Interviewer: An arginine stands out in a largely acidic stretch of our target, the exodeoxyribonuclease 7 small subunit from Gammaproteobacteria. The binder is an antibody Fv.

The target sequence is: MSEETNDKKLSEQIDELSALVKRLEDPSIELEDALAVYESGMKIAQAAQKALEQAEQRIETVSGNTES

The starting design is: VH: QVQLVESGGGVVRPGRSLRLSCAASGFTISDYEMNWVRQAPGKGLEWVAYIKNKGNEKYYRDSVKGRFTISRDDSKNTLYLQMNSLRTEDTAVYYCARGFRDSVDPDLNLGGIKVWGLGTTVTVSS VL: DIVMTQSPLSLSVTPGEPASISCRSSQSLRKGKDPSQLDWYLQKPGHSPQLLIYLALVQHSGVPDRFSGSGSGTEYTLKISRVEAEDVGVYYCMQSIQAPYTFGQGTKLEIK

In silico complex, binder last:
């Protein structure tokens, strides 16, 4: 996958997480659905955190190269 | 537990009528969008109709509109599909299917058909 | 009507290998910032369909973790990280953003 695909994937993951959080904020959601949404949301959040850490590593590498 | 059981299928000639029934147990059908989904032999799934809990709102796929009527009897917790003017292309297994729960907040449409019946077979042949 | 197009229509997989099924809709399955109204179903041979994923992303209760959904807008993917013998059957995507609800054509998954 390209660099553009990685950046799009992080943005899509954050958008997906936000949509699921919106469902969890609905007070009429049934418990079974709330648990399913919560569990899937946690998986997406973990993937987004990993992608953010990888992006931070790239920024640090670029910054180190330019400081010299 | 939560269950849907269809009945009323059979073998009929074109132009005849059948009425399918779907008895629900373990939940109140008037709280849910209820659907009929069919599957012709060797073919994929095809949505047929739904009935929503609000105002008995109903919707039909075009190929059955005017011939099929979805309804329910809340006192018997039973969903129906009246099929008139049957055609050979209506031959299929018909599934009763429980859709989303229509709640106080109609924006909470979660999708997902979580409960399916075992199906009842309708054969329309000359 | 919203046309749902699945690919591939048939898939033969060695046990333990991944599988990926795509589903494309003729128009967006999202309203605003709400989740996509896209479901994935498995119909095992001789059985009624069963829900795997709803809202494009949400794994239904009791479904193994190896099944995951992704996508938004008009393009969606079901992934099976490690295919097992019990995964044999036909997979369908379905949209419920507007009536009439529509299914994809189905993808038959077989074991090599």

How should we read the variants?

Designer: Every structure and binding effect here is computed rather than measured. Each variant is made from, and compared with, the incumbent, the best design so far. H: and L: mark the binder's heavy and light chains, target residues have no prefix, and numbering is sequential along each chain.

Interviewer: What does H:D105->H / L:D34->N do?

Designer: Predicted affinity is about unchanged, so the starting design stays. The substitutions remove negative charges from CDR-H3 and CDR-L1, but neither design has a reliable placement on the target.

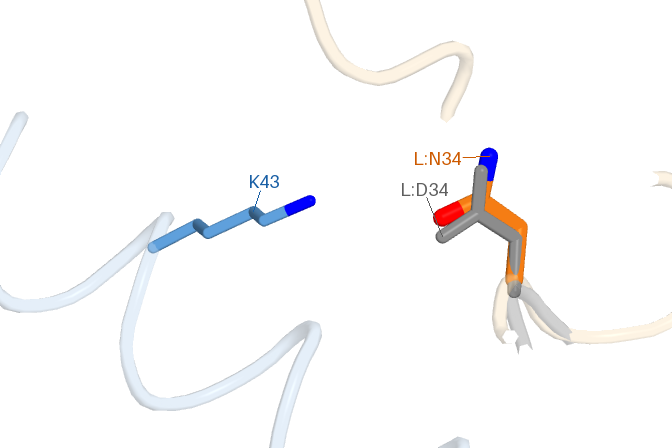
L:D34->N appears near K43, with the old binder overlaid on the new pose, the old side chain gray, the new one orange and target residues blue. The close-ups each come from a single predicted structure, whose polar contacts are dashed; the text goes by what most predictions agree on, which may be fewer bonds.

Interviewer: And L:R30->F / L:Y54->N?

Designer: Predicted binding is again much the same, and the incumbent stands. CDR-L1 trades a charge for an aromatic ring while the framework loses a ring, and the binding mode remains unresolved.

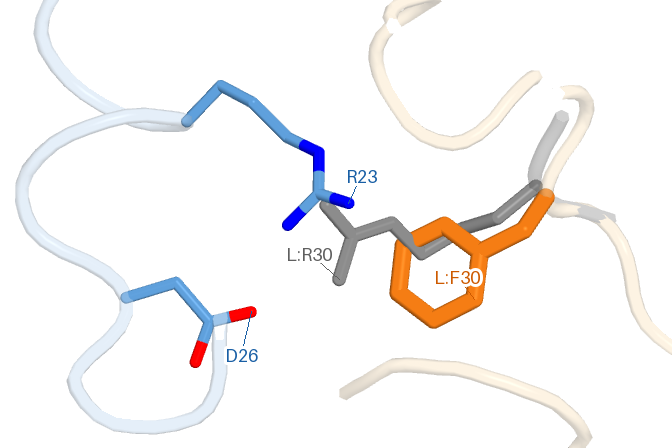
L:R30->F is shown with R23 and D26, the old binder overlaid on the new pose.

Interviewer: What about H:Y32->R / L:V58->Y?

Designer: That is a poorer predicted binder and is dropped. It adds charge to CDR-H1 and bulk to CDR-L2, but there are no trustworthy contacts to explain the decline.

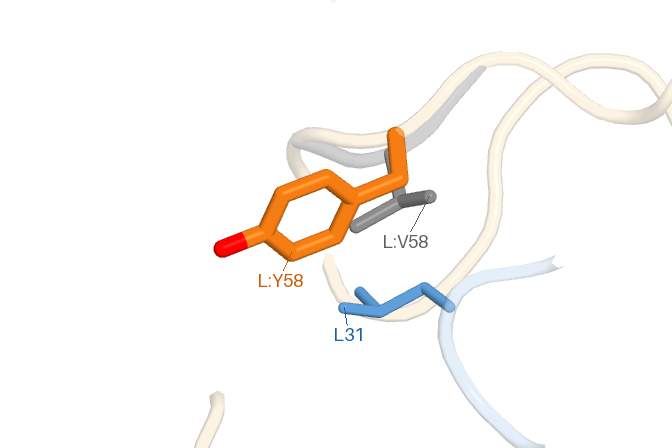
L:V58->Y is shown with target residue L31, the old binder overlaid on the new pose.

Interviewer: How does H:L108->K / L:Q59->R fare?

Designer: It is predicted to bind far more tightly and becomes the incumbent. A well-defined complex emerges, with H:K108 of CDR-H3 resting against D26. In CDR-L2, L:R59 forms a salt bridge with E39 and a backbone hydrogen bond with S40, though it lies near the positive K43. Added positive charge plausibly suits this acidic surface, but neither substitution can be credited alone.

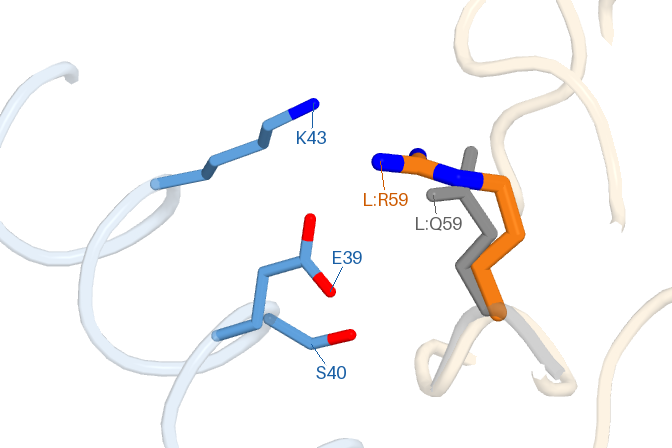
L:Q59->R is shown with E39, S40 and K43.

Interviewer: What happens with H:L110->I / L:Y54->S?

Designer: Predicted affinity decreases, so neither is kept. In CDR-H3, H:L110 nestles against R23, I29 and D33, whereas isoleucine, branched nearer the backbone, makes no lasting contact. The short serine also loses the framework tyrosine's hydrogen bond to D33. Either loss could matter.

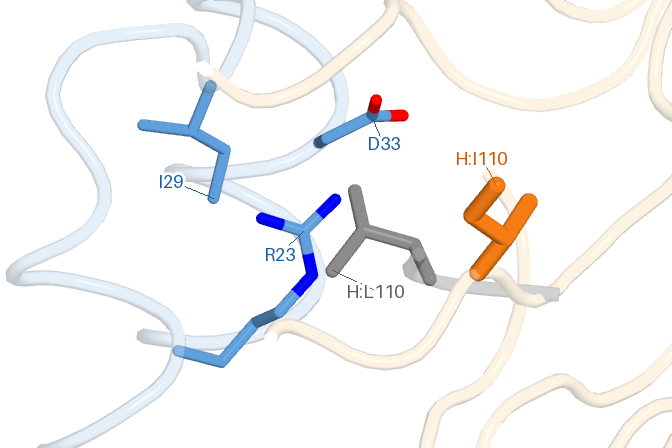
H:L110->I is shown with R23, I29 and D33.

Interviewer: And L:V58->E by itself?

Designer: The variant is predicted to bind far more weakly and is discarded. L:V58 sits against A36 and V37, a nonpolar patch on a target helix. With glutamate the complex is no longer well defined, probably because burying a charge there is costly.

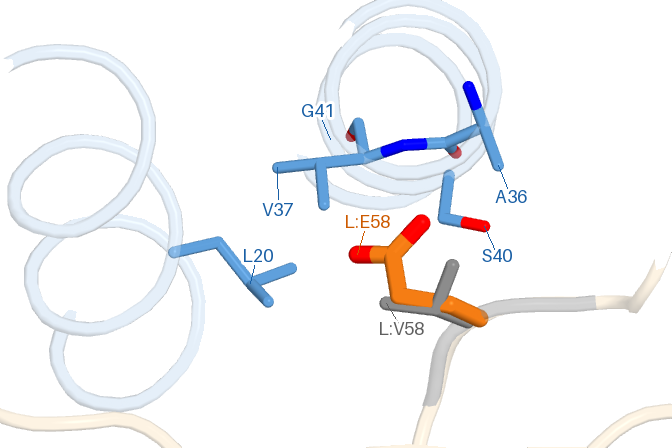
L:V58->E is overlaid on the earlier pose beside target residues L20, A36, V37 and S40.

Interviewer: What comes of L:Q37->E / L:Y54->S?

Designer: Predicted affinity decreases sharply, leaving the incumbent in place. Beforehand, L:Q37 of CDR-L1 only grazes R23 and L:Y54 hydrogen-bonds to D33; afterwards, the placement is uncertain. Glutamate near arginine might look attractive, but nearby acids could repel it, and its effect cannot be separated from losing the tyrosine.

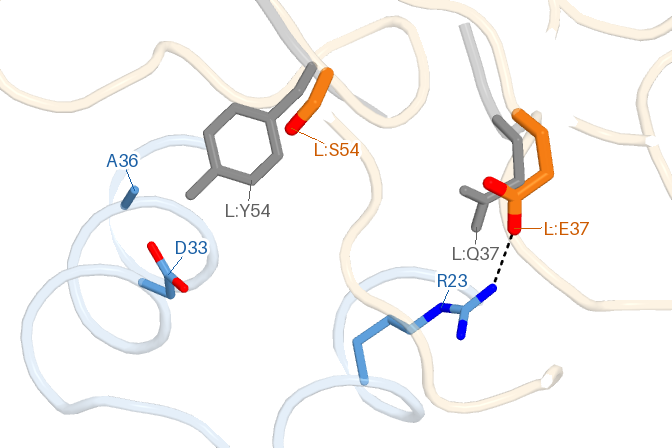
L:Q37->E / L:Y54->S is shown with R23, D33 and A36.

Interviewer: How about H:Y32->K / L:V58->G?

Designer: It is a much poorer predicted binder and is set aside. The incumbent's H:Y32 hydrogen-bonds to E30 and its L:V58 covers A36 and V37, while the variant has no dependable placement. Glycine has no side chain to cover that patch, and lysine may not reproduce tyrosine's geometry despite complementing E30's charge.

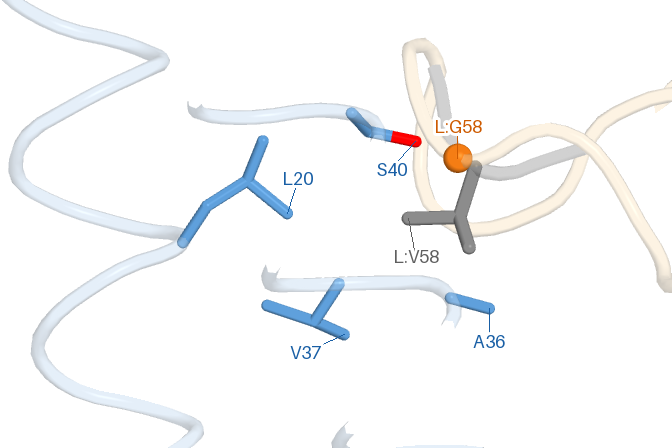
L:V58->G is shown with target residues L20, A36, V37 and S40.

Interviewer: What does L:K33->D / L:P35->L do?

Designer: Predicted affinity increases, and both CDR-L1 substitutions carry forward. Proline touches the target's A19, L20 and R23; leucine shifts along that helix to E16, A19 and L20, perhaps fitting its nonpolar face better. L:K33 only brushes A19, and aspartate has no persistent contact. Elsewhere, H:Y32 settles against E30 and H:S103 gains a hydrogen bond to D26, while L:R30 loses its salt bridge with D15.

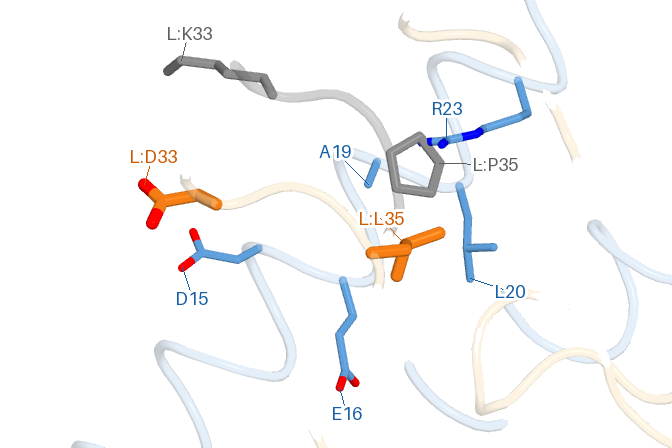
L:K33->D / L:P35->L is shown with target residues D15, E16, A19, L20 and R23.

Interviewer: And H:S103->G / H:K108->L?

Designer: This CDR-H3 variant is predicted to bind much more weakly and is not kept. Glycine loses the hydrogen bond to D26, only skimming it and S28. Position H:108 moves from K22 and D26 to K22 and R23, and L:L55 also meets R23. Loosening the hold on D26 is a likely cause.

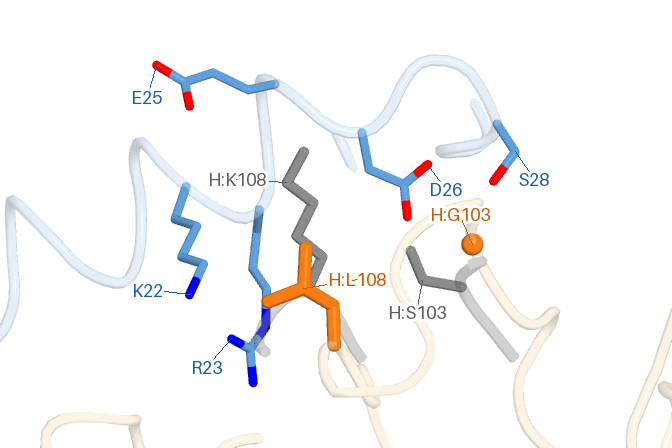
H:S103->G / H:K108->L is shown with K22, R23, E25, D26 and S28.

Interviewer: What about L:L35->F alone?

Designer: Predicted affinity decreases greatly, so leucine stays. Phenylalanine touches the same target residues, E16, A19 and L20, so the contacts do not explain it. The rigid, larger ring may simply fit less well.

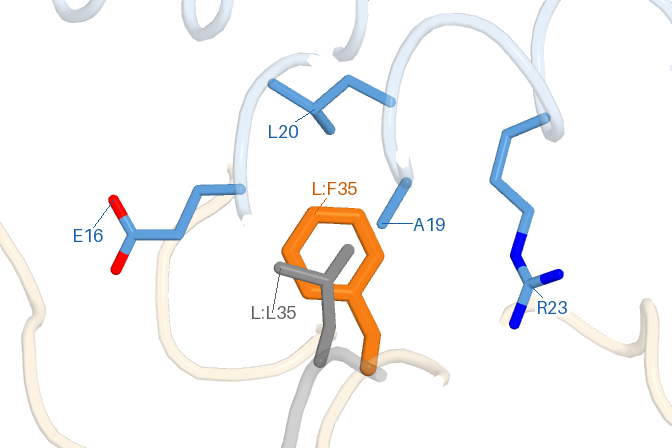
L:L35->F is shown with target residues E16, A19, L20 and R23.

Interviewer: How does H:K108->L / H:N109->R compare?

Designer: It is a poorer predicted binder, and the incumbent holds. Leucine still meets K22 and D26 and adds R23, while H:R109 retains the backbone hydrogen bond to R23. With contacts so similar, charge may be responsible: a positive group disappears beside D26 and another appears near R23.

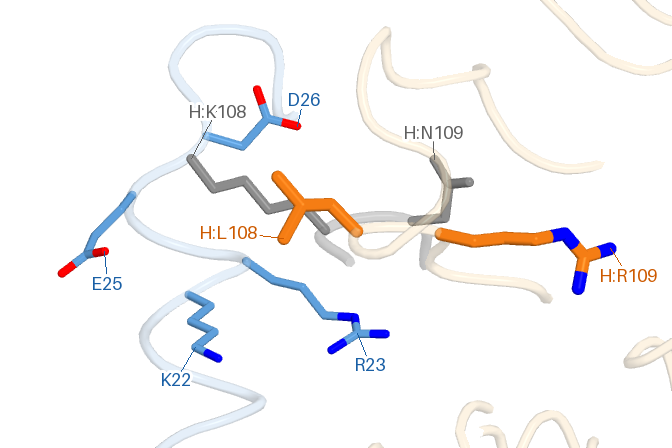
H:K108->L / H:N109->R is shown with K22, R23, E25 and D26.

Interviewer: And H:R101->L / H:K108->W?

Designer: The variant is predicted to bind far more weakly and is dropped. In the incumbent, H:R101 lightly touches S28 and E30, and H:K108 lies against K22 and D26. The variant cannot be placed reliably, perhaps because CDR-H3 swaps positive charges for hydrophobic bulk beside an acidic loop.

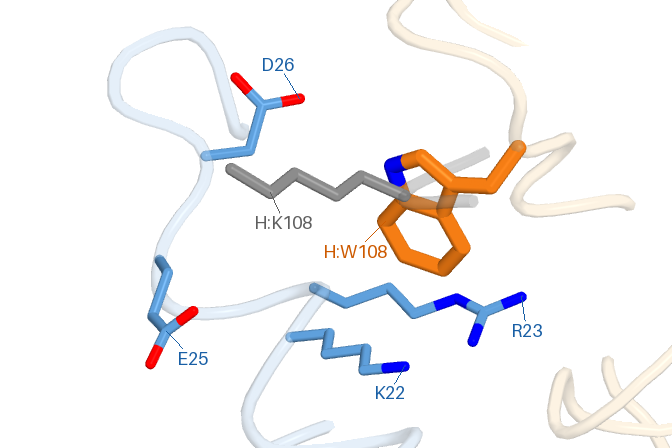
H:K108->W is overlaid on the earlier pose beside K22, R23, E25 and D26.

Interviewer: What happens with L:A99->T?

Designer: It gives a better predicted binder, the new incumbent. Neither residue at this CDR-L3 position contacts the target consistently, so the effect is presumably indirect. H:R98 and H:K114 gain salt bridges with E30 and H:F100 comes against D33, while L:Y54 loses its hydrogen bond to D33.

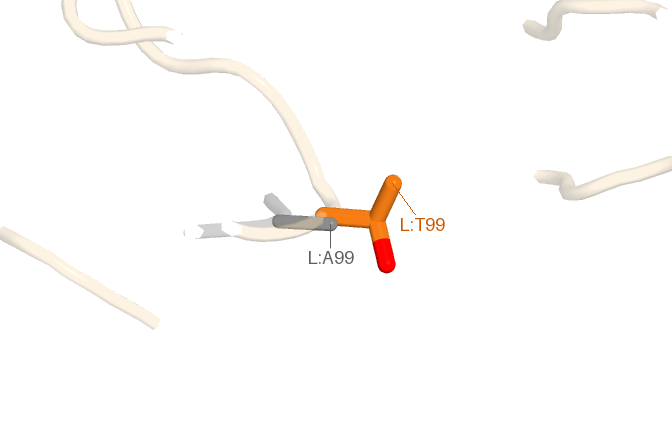
L:A99->T is shown with no target residue close enough to draw.

Interviewer: What about H:F100->P / H:R101->L?

Designer: Predicted affinity decreases steeply, and neither is kept. Proline loses phenylalanine's contact with D33, and leucine keeps arginine's contact with E30 but not S28. The H:R98 salt bridge with E30 also goes, as do hydrogen bonds from H:S103 to D26 and H:D107 to R23, although L:Y54 regains its bond to D33. Such widespread losses suggest a reshaped CDR-H3.

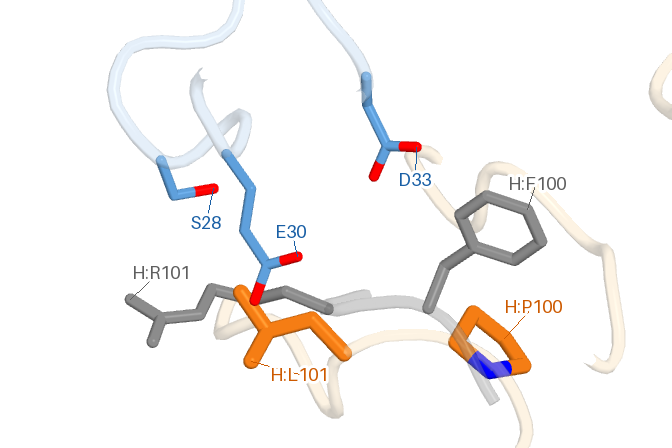
H:F100->P / H:R101->L is shown with S28, E30 and D33.

Interviewer: Which design is best overall?

Designer: The one carrying H:L108->K / L:K33->D / L:P35->L / L:Q59->R / L:A99->T. It is predicted to bind far more tightly than the start, with a confidently modelled interface.

Its sequence is: VH: QVQLVESGGGVVRPGRSLRLSCAASGFTISDYEMNWVRQAPGKGLEWVAYIKNKGNEKYYRDSVKGRFTISRDDSKNTLYLQMNSLRTEDTAVYYCARGFRDSVDPDKNLGGIKVWGLGTTVTVSS VL: DIVMTQSPLSLSVTPGEPASISCRSSQSLRKGDDLSQLDWYLQKPGHSPQLLIYLALVRHSGVPDRFSGSGSGTEYTLKISRVEAEDVGVYYCMQSIQTPYTFGQGTKLEIK

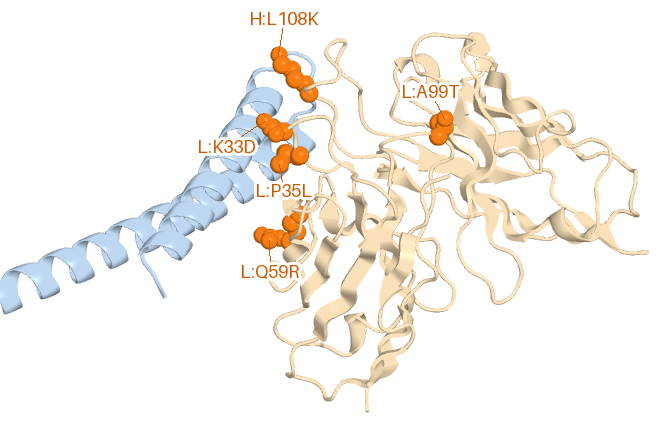
The whole final complex shows the target pale blue, the binder pale orange and side chains that differ from the start as orange spheres.

Interviewer: So what does this target want from a binder?

Designer: The predictions favor positive and hydrogen-bonding side chains around its acidic loop and the adjoining helix. H:R98 and H:Y32 engage E30, H:K114 pairs with E30, E32 and D33, and H:S103 and H:K108 meet D26. R23 takes a salt bridge from L:D34 and backbone hydrogen bonds from H:D107 and H:N109.

They also favor well-fitted nonpolar side chains: H:L110 against R23 and I29, H:F100 against D33, L:L35 and L:L57 around the target's L20, and L:V58 on A36 and V37, with L:R59 bonding to S40 alongside. Away from the interface, threonine is preferred to alanine at L:99.

The clearest things to avoid are glutamate at L:58 and phenylalanine at L:35. Hydrophobic replacements for H:R101 or H:K108, proline at H:100, glycine at H:103 and serine at L:54 also look unfavorable, though that evidence comes only from paired substitutions.